# Tuning a nanobody against a Helicobacter aldolase/epimerase domain

The surface this nanobody covers is mostly helical, with loops at its edges, and mixes aromatic rings with charged and polar side chains. It belongs to a dihydroneopterin aldolase/epimerase domain-containing protein from Helicobacter.

Target sequence: MELCLIIEDLTLDTIIGILPHERIQAQKLHLNAKIFYDYHQEFLDYTHIIEFITNDIHKHKYELLEDLLLNLTKNLKDTFVNITSLYLEVKKPEILKDCIPGASIKRSFV

Starting nanobody: DVQLVESGGGLVQPGGSLRLSCAASESSISGKIMAWYRQGPGEQRELVAVIFSDGYATYADSVKGRFTISRDNAKNMVYLLMSNLRPEDTAVYYCNRLYGGPWGQGTQVTVSS

A model of the two together, with the target as the first chain:
Amino acid sequence: MELCLIIEDLTLDTIIGILPHERIQAQKLHLNAKIFYDYHQEFLDYTHIIEFITNDIHKHKYELLEDLLLNLTKNLKDTFVNITSLYLEVKKPEILKDCIPGASIKRSFV
Amino acid sequence: DVQLVESGGGLVQPGGSLRLSCAASESSISGKIMAWYRQGPGEQRELVAVIFSDGYATYADSVKGRFTISRDNAKNMVYLLMSNLRPEDTAVYYCNRLYGGPWGQGTQVTVSS
Repeated sequence: MELCLIIEDLTLDTIIGILPHERIQAQKLHLNAKIFYDYHQEFLDYTHIIEFITNDIHKHKYELLEDLLLNLTKNLKDTFVNITSLYLEVKKPEILKDCIPGASIKRSFV
Repeated sequence: DVQLVESGGGLVQPGGSLRLSCAASESSISGKIMAWYRQGPGEQRELVAVIFSDGYATYADSVKGRFTISRDNAKNMVYLLMSNLRPEDTAVYYCNRLYGGPWGQGTQVTVSS
């Protein structure tokens, strides 16, 4: 049976981006996720998913949003083996005045 | 950075058990996700087990049901109890923060009849 864990509007303060000021100054990162998994007897606990995501992003201090998306989705699958597919979206709400740029990924592991 | 020293490896027969220890120093493991990795001869290092700050654990499929990761935050220790060992479990075992570095020396586990 397939279930989906939904995380909306996870906000992190982290080093992210390629610009010189971005490498030394934390900024807000908004994250949304849909995590599809094969349920047998145990639900995915959103607290463990959030702890993992937070740890991964803070540790790696990613440059490109695309690098974050590719690495984080692989690392989630490697850690939570019952994940069957992911949708992950990240946005930098502070970088531009008139819009919010971001990137997303849809990834299947089946 | 956390300094990590692995111990408890050795030679064991198939079906046997070992308990690996990881002593952390320089900083606390509290609030951090910790992991055990292993590297077999000529292979890449692979993730074996993960333990979250609250004690929740995940395992690679190859060791699920046979290995148990645990932590003692007060003693700054992480453990890996390995049961029903197989020759393919032969590797150098490393403890670290999840996706962290630098790596310690590791501890050798050899499963041979």

Residues are numbered sequentially along each chain, without an antibody numbering scheme. The binder's CDR2 loop lies over target H48, E51, F52 and F80, CDR1 meets target E51 and N55, and CDR3 reaches toward target K59 and H60. Both chains have an F52.

Nothing here is measured: all structures and binding effects are computed predictions. Each round makes replacements in the incumbent, the best binder so far.

## Round 1: F52V+Y56F

Binder F52 nestles among target H48, E51, F52 and F80, while binder Y56 rests on H48 and hydrogen-bonds to target E42. Shrinking the first and removing the second's hydroxyl is expected to hurt badly. The variant has no reliable placement on the target. Lost ring packing, the lost hydrogen bond or both could be responsible.

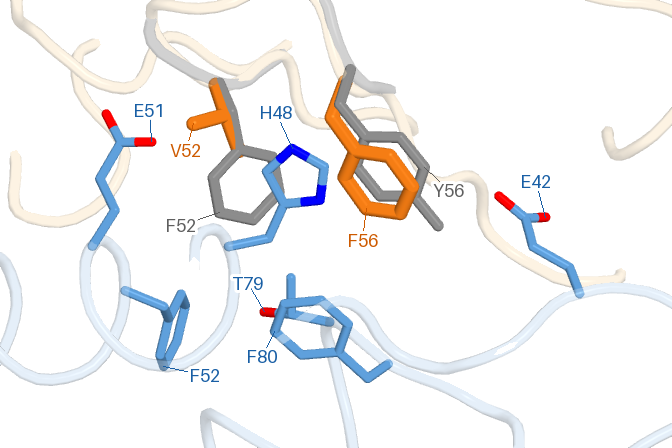
F52V+Y56F overlaid on the earlier pose, with old side chains gray, new ones orange, and target E42, H48, E51, F52, T79 and F80 blue. These views use one predicted model apiece and draw its polar contacts as dashes; a bond that most other predictions lack is treated as absent in the text.

## Round 2: I33E

Glutamate replaces binder I33, which lies against target E51 and N55. This is expected to hurt severely. No dependable pose emerges, plausibly because a hydrophobic contact becomes a negative charge beside the acidic E51.

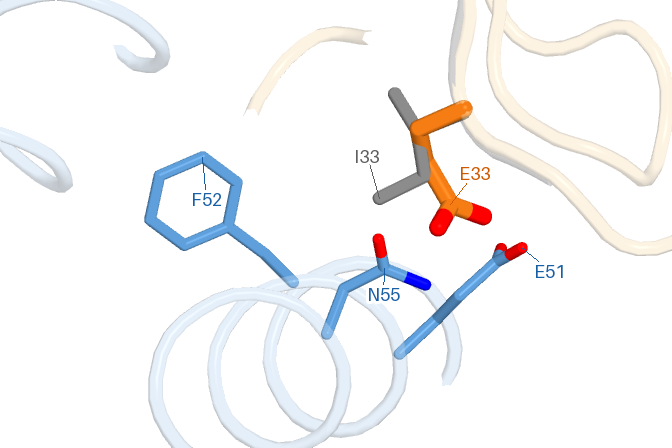
I33E overlaid on the earlier pose, with target E51, F52 and N55.

## Round 3: S53Y

Binder S53 hydrogen-bonds to target E51 through both backbone and side chain. A tyrosine here is expected to hurt, and it leaves the binding geometry uncertain. Tyrosine keeps a hydroxyl, but probably holds it too far out to reproduce serine's bond.

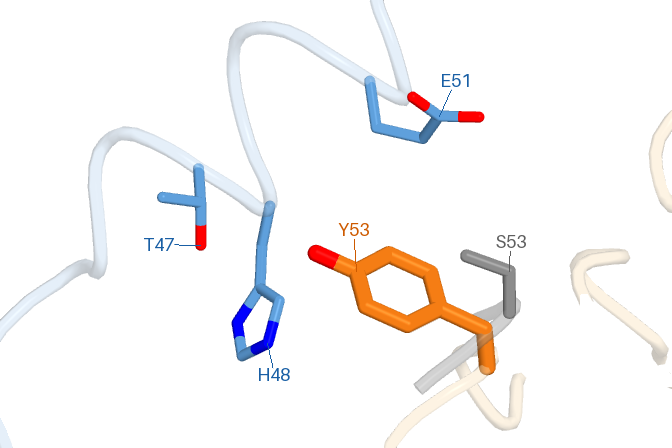
S53Y with target T47, H48 and E51.

## Round 4: D54E

Binder D54 hydrogen-bonds to target H48 while sitting near the like charge of target E51. Lengthening it by one carbon is expected to hurt greatly. The binder finds no convincing position, perhaps because the longer acid fits H48 less well while still repelling E51.

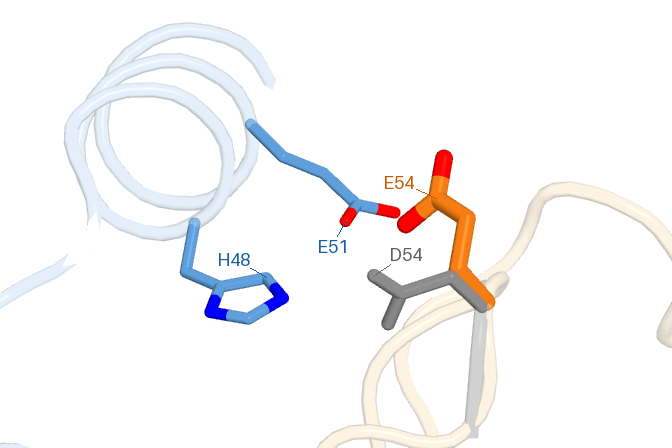
D54E overlaid on the earlier pose, with target H48 and E51.

## Round 5: D54Q

Glutamine removes binder D54's charge near target E51 but could still hydrogen-bond to target H48. It too is expected to hurt greatly, with no trustworthy pose. Both replacements tried here are longer than aspartate, which suggests that reach matters more than relieving the repulsion.

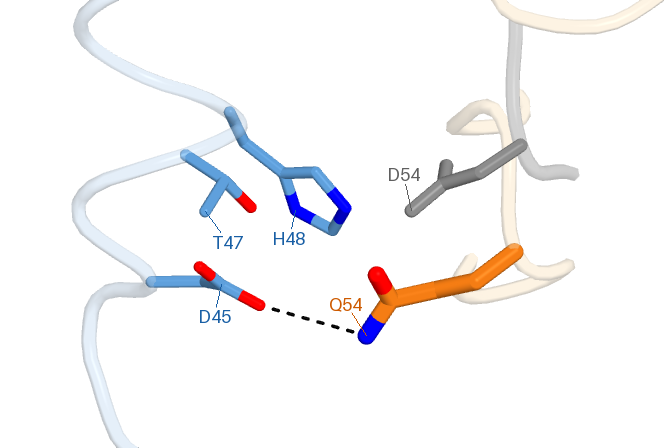
D54Q with target D45, T47 and H48.

## Round 6: S53G

Glycine strips binder S53 of its side chain, leaving only the backbone to engage target E51. The change is expected to hurt substantially, and the complex is poorly defined. Together with the tyrosine result, this suggests a need for a small hydroxyl side chain, though glycine may also loosen the loop.

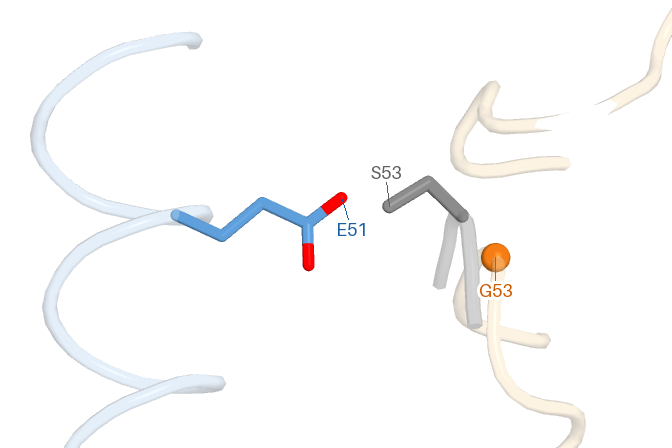
S53G with target E51.

## Round 7: F52E

Here an acid replaces the binder ring that contacts target H48, E51, F52 and F80. It is expected to hurt heavily. No reliable arrangement is found, and a likely cause is the cost of burying a carboxylate among aromatic rings and next to another acid.

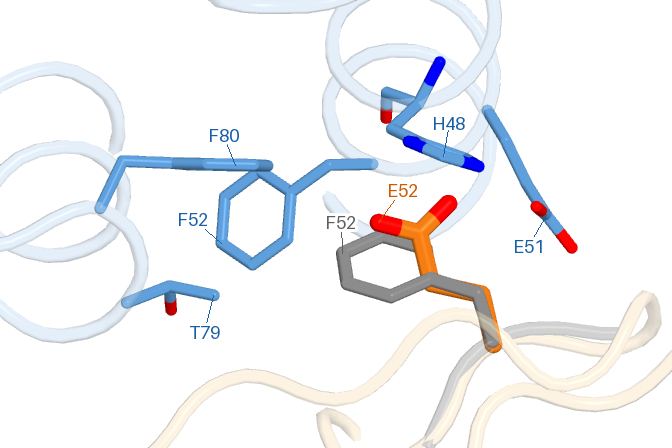
Binder F52E overlaid on the earlier pose, with target H48, E51, F52, T79 and F80.

## Round 8: V50Y

Binder V50 only grazes target T79. Enlarging it to tyrosine is expected to hurt badly, leaving the docking unresolved. A light contact need not mean spare room, and the ring may crowd the target or neighbouring binder residues.

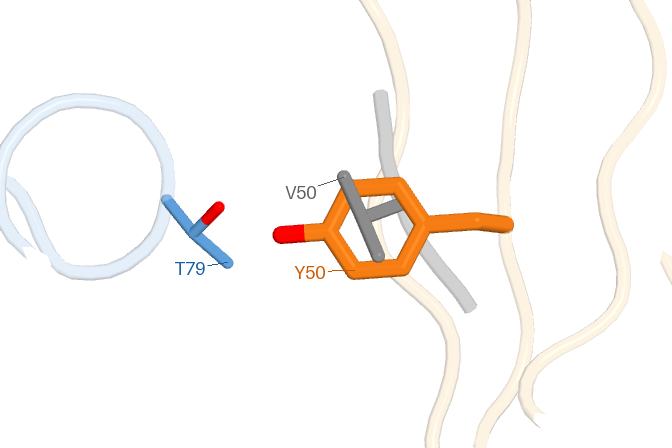
V50Y with target T79.

## Round 9: D54E+L98Y

The longer acid returns at binder D54, the partner of target H48, alongside a tyrosine for binder L98, which leans on target F52. The pair is expected to hurt, so the starting design remains the incumbent.

Binder E54 keeps the bond to H48 and stays near target E51. Binder Y98 still touches target F52 and adds hydrogen bonds to target T79 and the backbone of N75. These may explain why the setback is milder than with D54E alone.

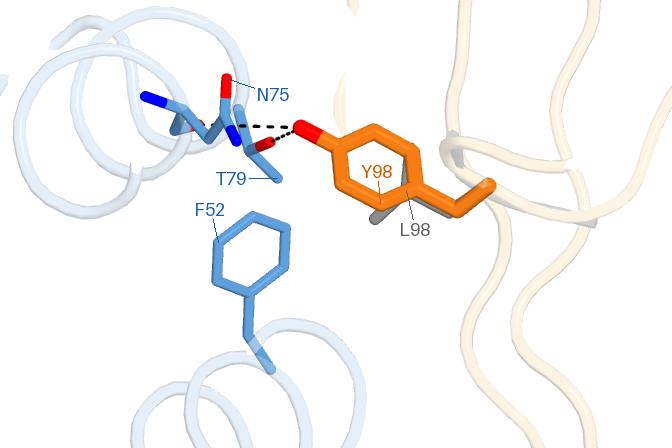
L98Y with target F52, N75 and T79.

## Round 10: Y99N

In CDR3, binder Y99 lies against target F52, H60 and N75. The smaller, polar asparagine is expected to help, and Y99N enters the incumbent.

Binder N99 keeps contact with H60 and hydrogen-bonds to target D56, while the backbone of binder L98 gains a bond to target N55. Removing the bulky ring may let the loop settle against these polar groups.

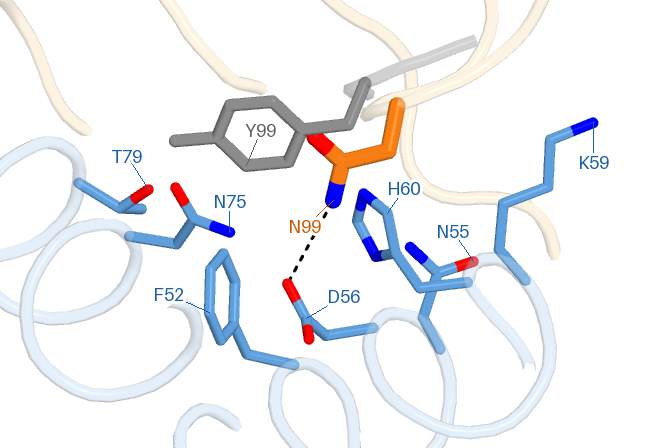
Y99N with target F52, N55, D56, K59, H60, N75 and T79.

## Round 11: I33M

Binder I33, against target E51 and N55, becomes the longer, unbranched methionine. This replacement is expected to help and is carried forward with Y99N.

Binder M33 keeps both contacts and also reaches target F52. A flexible, uncharged chain probably suits this spot between an acid and an aromatic ring, as glutamate does not. The gain comes even though binder F52 loses a contact with target T79 and binder N99 loses its bond to target D56.

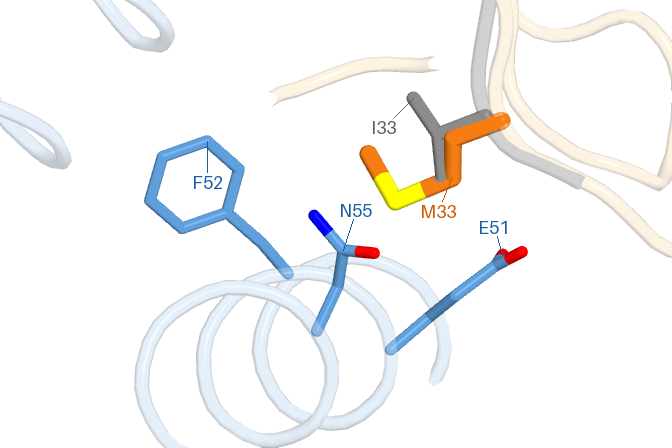
I33M with target E51, F52 and N55.

## Round 12: D54E+L98Y

This pair now meets the updated incumbent, where binder D54 bonds to target H48, and binder L98 touches target F52 and bonds through its backbone to target N55. In this setting it is expected to hurt severely.

Binder E54 retains its bond but brings its charge close to target E51. Binder Y98 keeps only the contact with target F52, making neither of its round 9 hydrogen bonds. The two contacts lost in round 11 return, but apparently cannot offset the repulsion and the missing backbone bond.

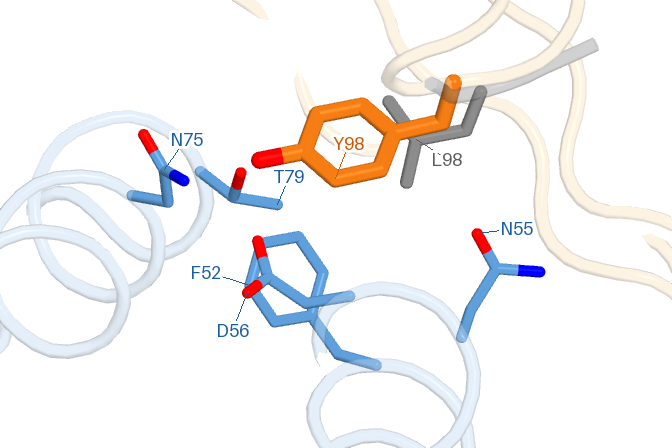
L98Y with target F52, N55, D56, N75 and T79.

## Round 13: F52I+Y59K

Binder F52 currently contacts target H48, E51 and F80, whereas binder Y59 just brushes target V81. Together, their replacements are expected to hurt.

Binder I52 reaches only H48, binder K59 skims target T79 and V81, and binder T58 loses its hydrogen bond to the T79 backbone. Reduced packing at position 52 is a plausible cause, although the lysine's share cannot be separated.

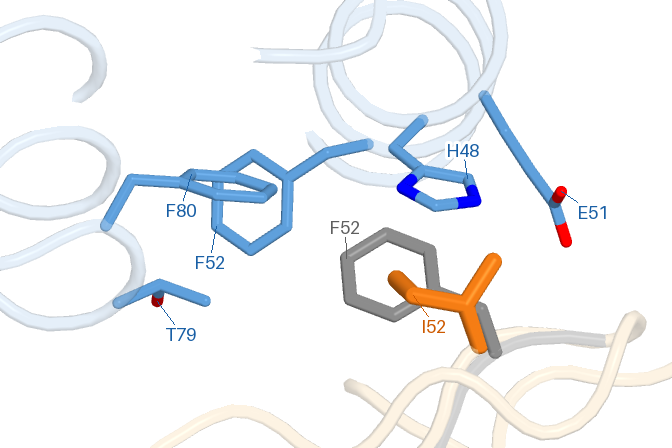
Binder F52I with target H48, E51, F52, T79 and F80.

## Round 14: K32D+G100S

Neither binder K32 in CDR1 nor G100 in CDR3 has a persistent target contact. Reversing the first's charge and giving the second a small side chain is expected to help, and both join the incumbent.

Binder D32 still has no consistent partner, but S100 rests against target K59. Binder L47 in the framework gains contacts with target D78 and T79, and binder F52 regains T79, while binder N99 gives up packing against target K59 and H60. The scattered changes suggest a small shift in how the binder sits, which cannot be credited to either replacement alone.

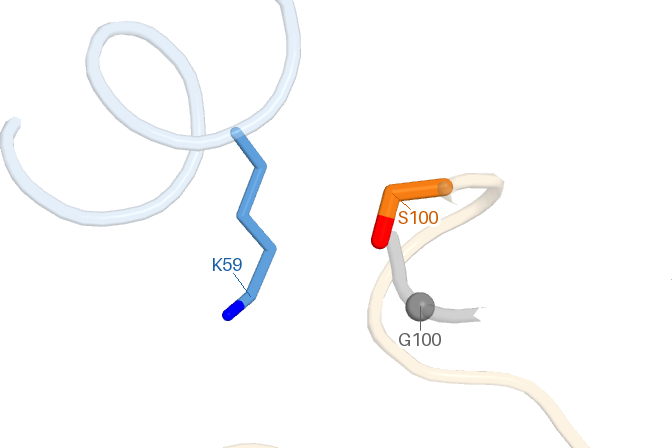
G100S with target K59.

## Round 15: S28T

Threonine adds a methyl group to binder S28, a CDR1 residue with no lasting hold on the target. The addition is expected to hurt. T28 has no regular partner either, so the contacts do not explain this result.

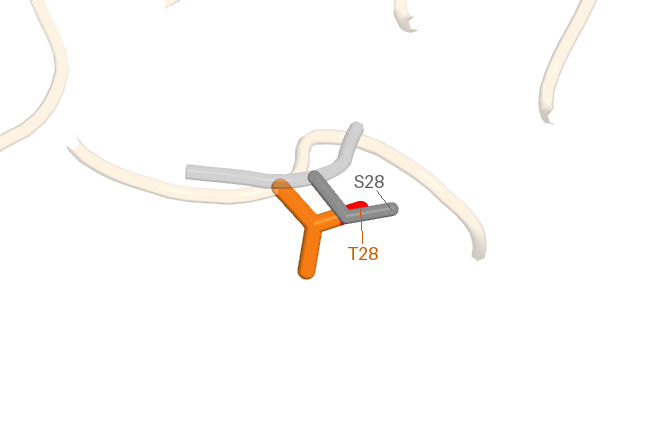
S28T, with no target residue near enough to show.

## Round 16: R97K

Binder R97 lies alongside target K59 despite their shared positive charge. Exchanging it for lysine is expected to hurt. Binder K97 hardly reaches K59, and the backbone hydrogen bonds that the incumbent's L98 and N99 make to target H60 disappear. Arginine's length and flat end group may support the loop in a way that charge alone cannot.

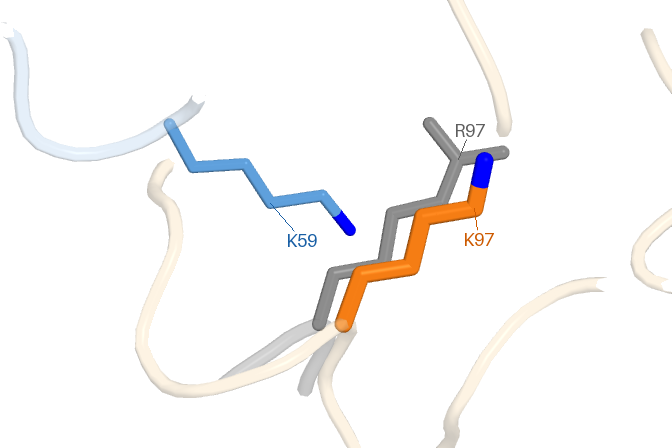
R97K with target K59.

## Round 17: S100K

Binder S100, which also touches target K59, becomes a long, positive lysine. That is expected to hurt a great deal.

Binder K100 makes only glancing contact with K59, binder R97 loses its packing there, and both backbone bonds to target H60 vanish. Binder Y56 does gain a contact with target E42. Extra bulk and charge repulsion near K59 probably displace CDR3.

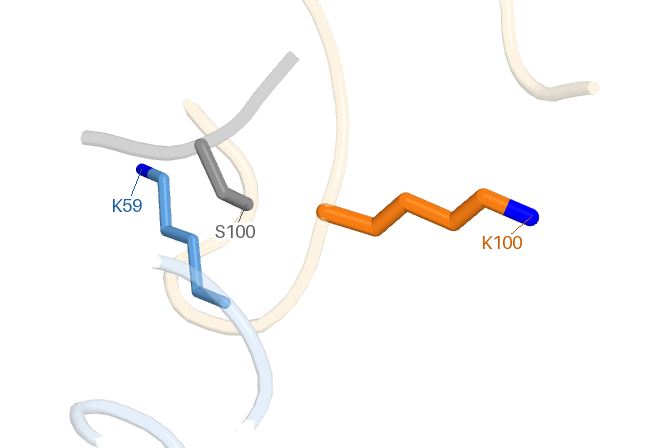
S100K with target K59, the old binder overlaid on the new pose.

## Round 18: Y59I+S100F

Hydrophobic residues replace binder Y59, at the fringe of target V81, and binder S100, against target K59. The combination is expected to hurt.

Both new side chains keep those contacts, but binder R97 no longer packs against K59 and binder L98 loses its backbone bond to target H60. As with lysine, bulk at position 100 may disturb the loop, though Y59I could contribute.

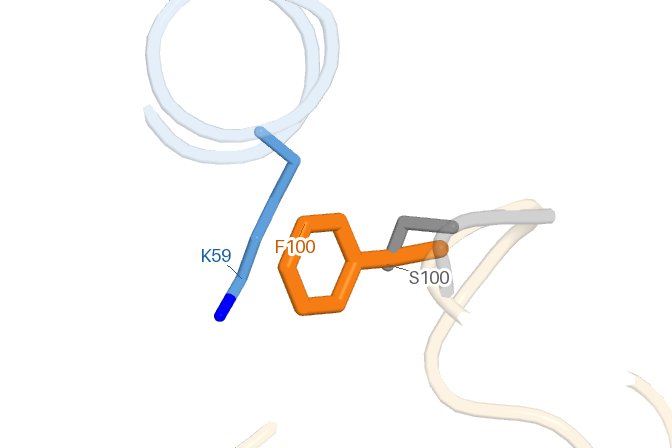
S100F with target K59.

## Round 19: F52V

Valine alone now replaces binder F52, whose ring spans target H48, E51, T79 and F80. It is expected to hurt sharply, and no credible pose remains. With binder Y56 untouched, the loss traces to position 52, where valine is probably too short to bridge these residues.

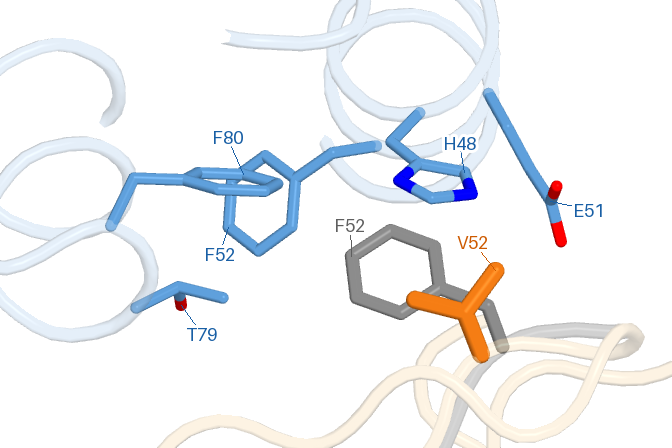
Binder F52V with target H48, E51, F52, T79 and F80.

## The resulting design: K32D+I33M+Y99N+G100S

The incumbent from round 14 is the best design overall. Its predicted binding is far better than that of the starting nanobody, and its interface is modelled with confidence.

Final sequence: DVQLVESGGGLVQPGGSLRLSCAASESSISGDMMAWYRQGPGEQRELVAVIFSDGYATYADSVKGRFTISRDNAKNMVYLLMSNLRPEDTAVYYCNRLNSGPWGQGTQVTVSS

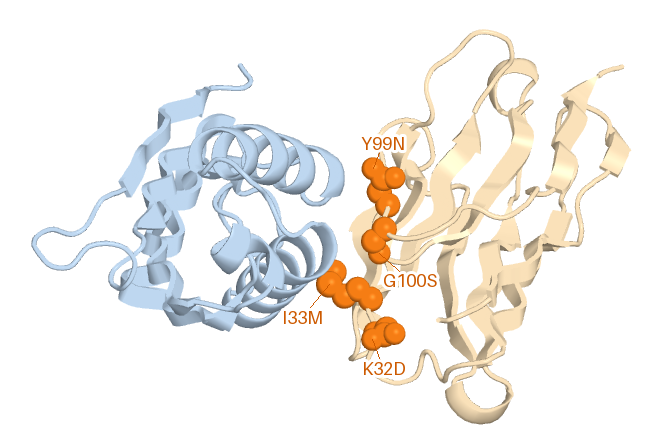
The whole final complex, with the target pale blue, the binder pale orange and side chains that differ from the start as orange spheres.

## What this target wants from a binder

The predictions favor keeping the CDR2 core intact. Binder F52 supplies an aromatic ring across target H48, E51, T79 and F80. Short polar side chains flank it, with binder S53 bonding to E51, D54 to H48 and T58 to the T79 backbone. Nearby, a flexible hydrophobic methionine at binder position 33 covers target E51, F52 and N55.

In CDR3, they favor arginine at 97, leucine at 98 and small polar residues at 99 and 100. This arrangement places binder R97 and S100 against target K59 and lets the loop backbone bond to target H60. The predicted gain from G100S is seen only together with K32D.

They disfavor new acids near target E51, loss of the ring at binder position 52, tyrosine or glycine at 53, longer side chains at 54, and bulk at 50 or 100, especially a positive charge facing target K59. Even conservative replacements such as D54E and R97K are expected to hurt, so side-chain length and shape appear to matter here alongside charge.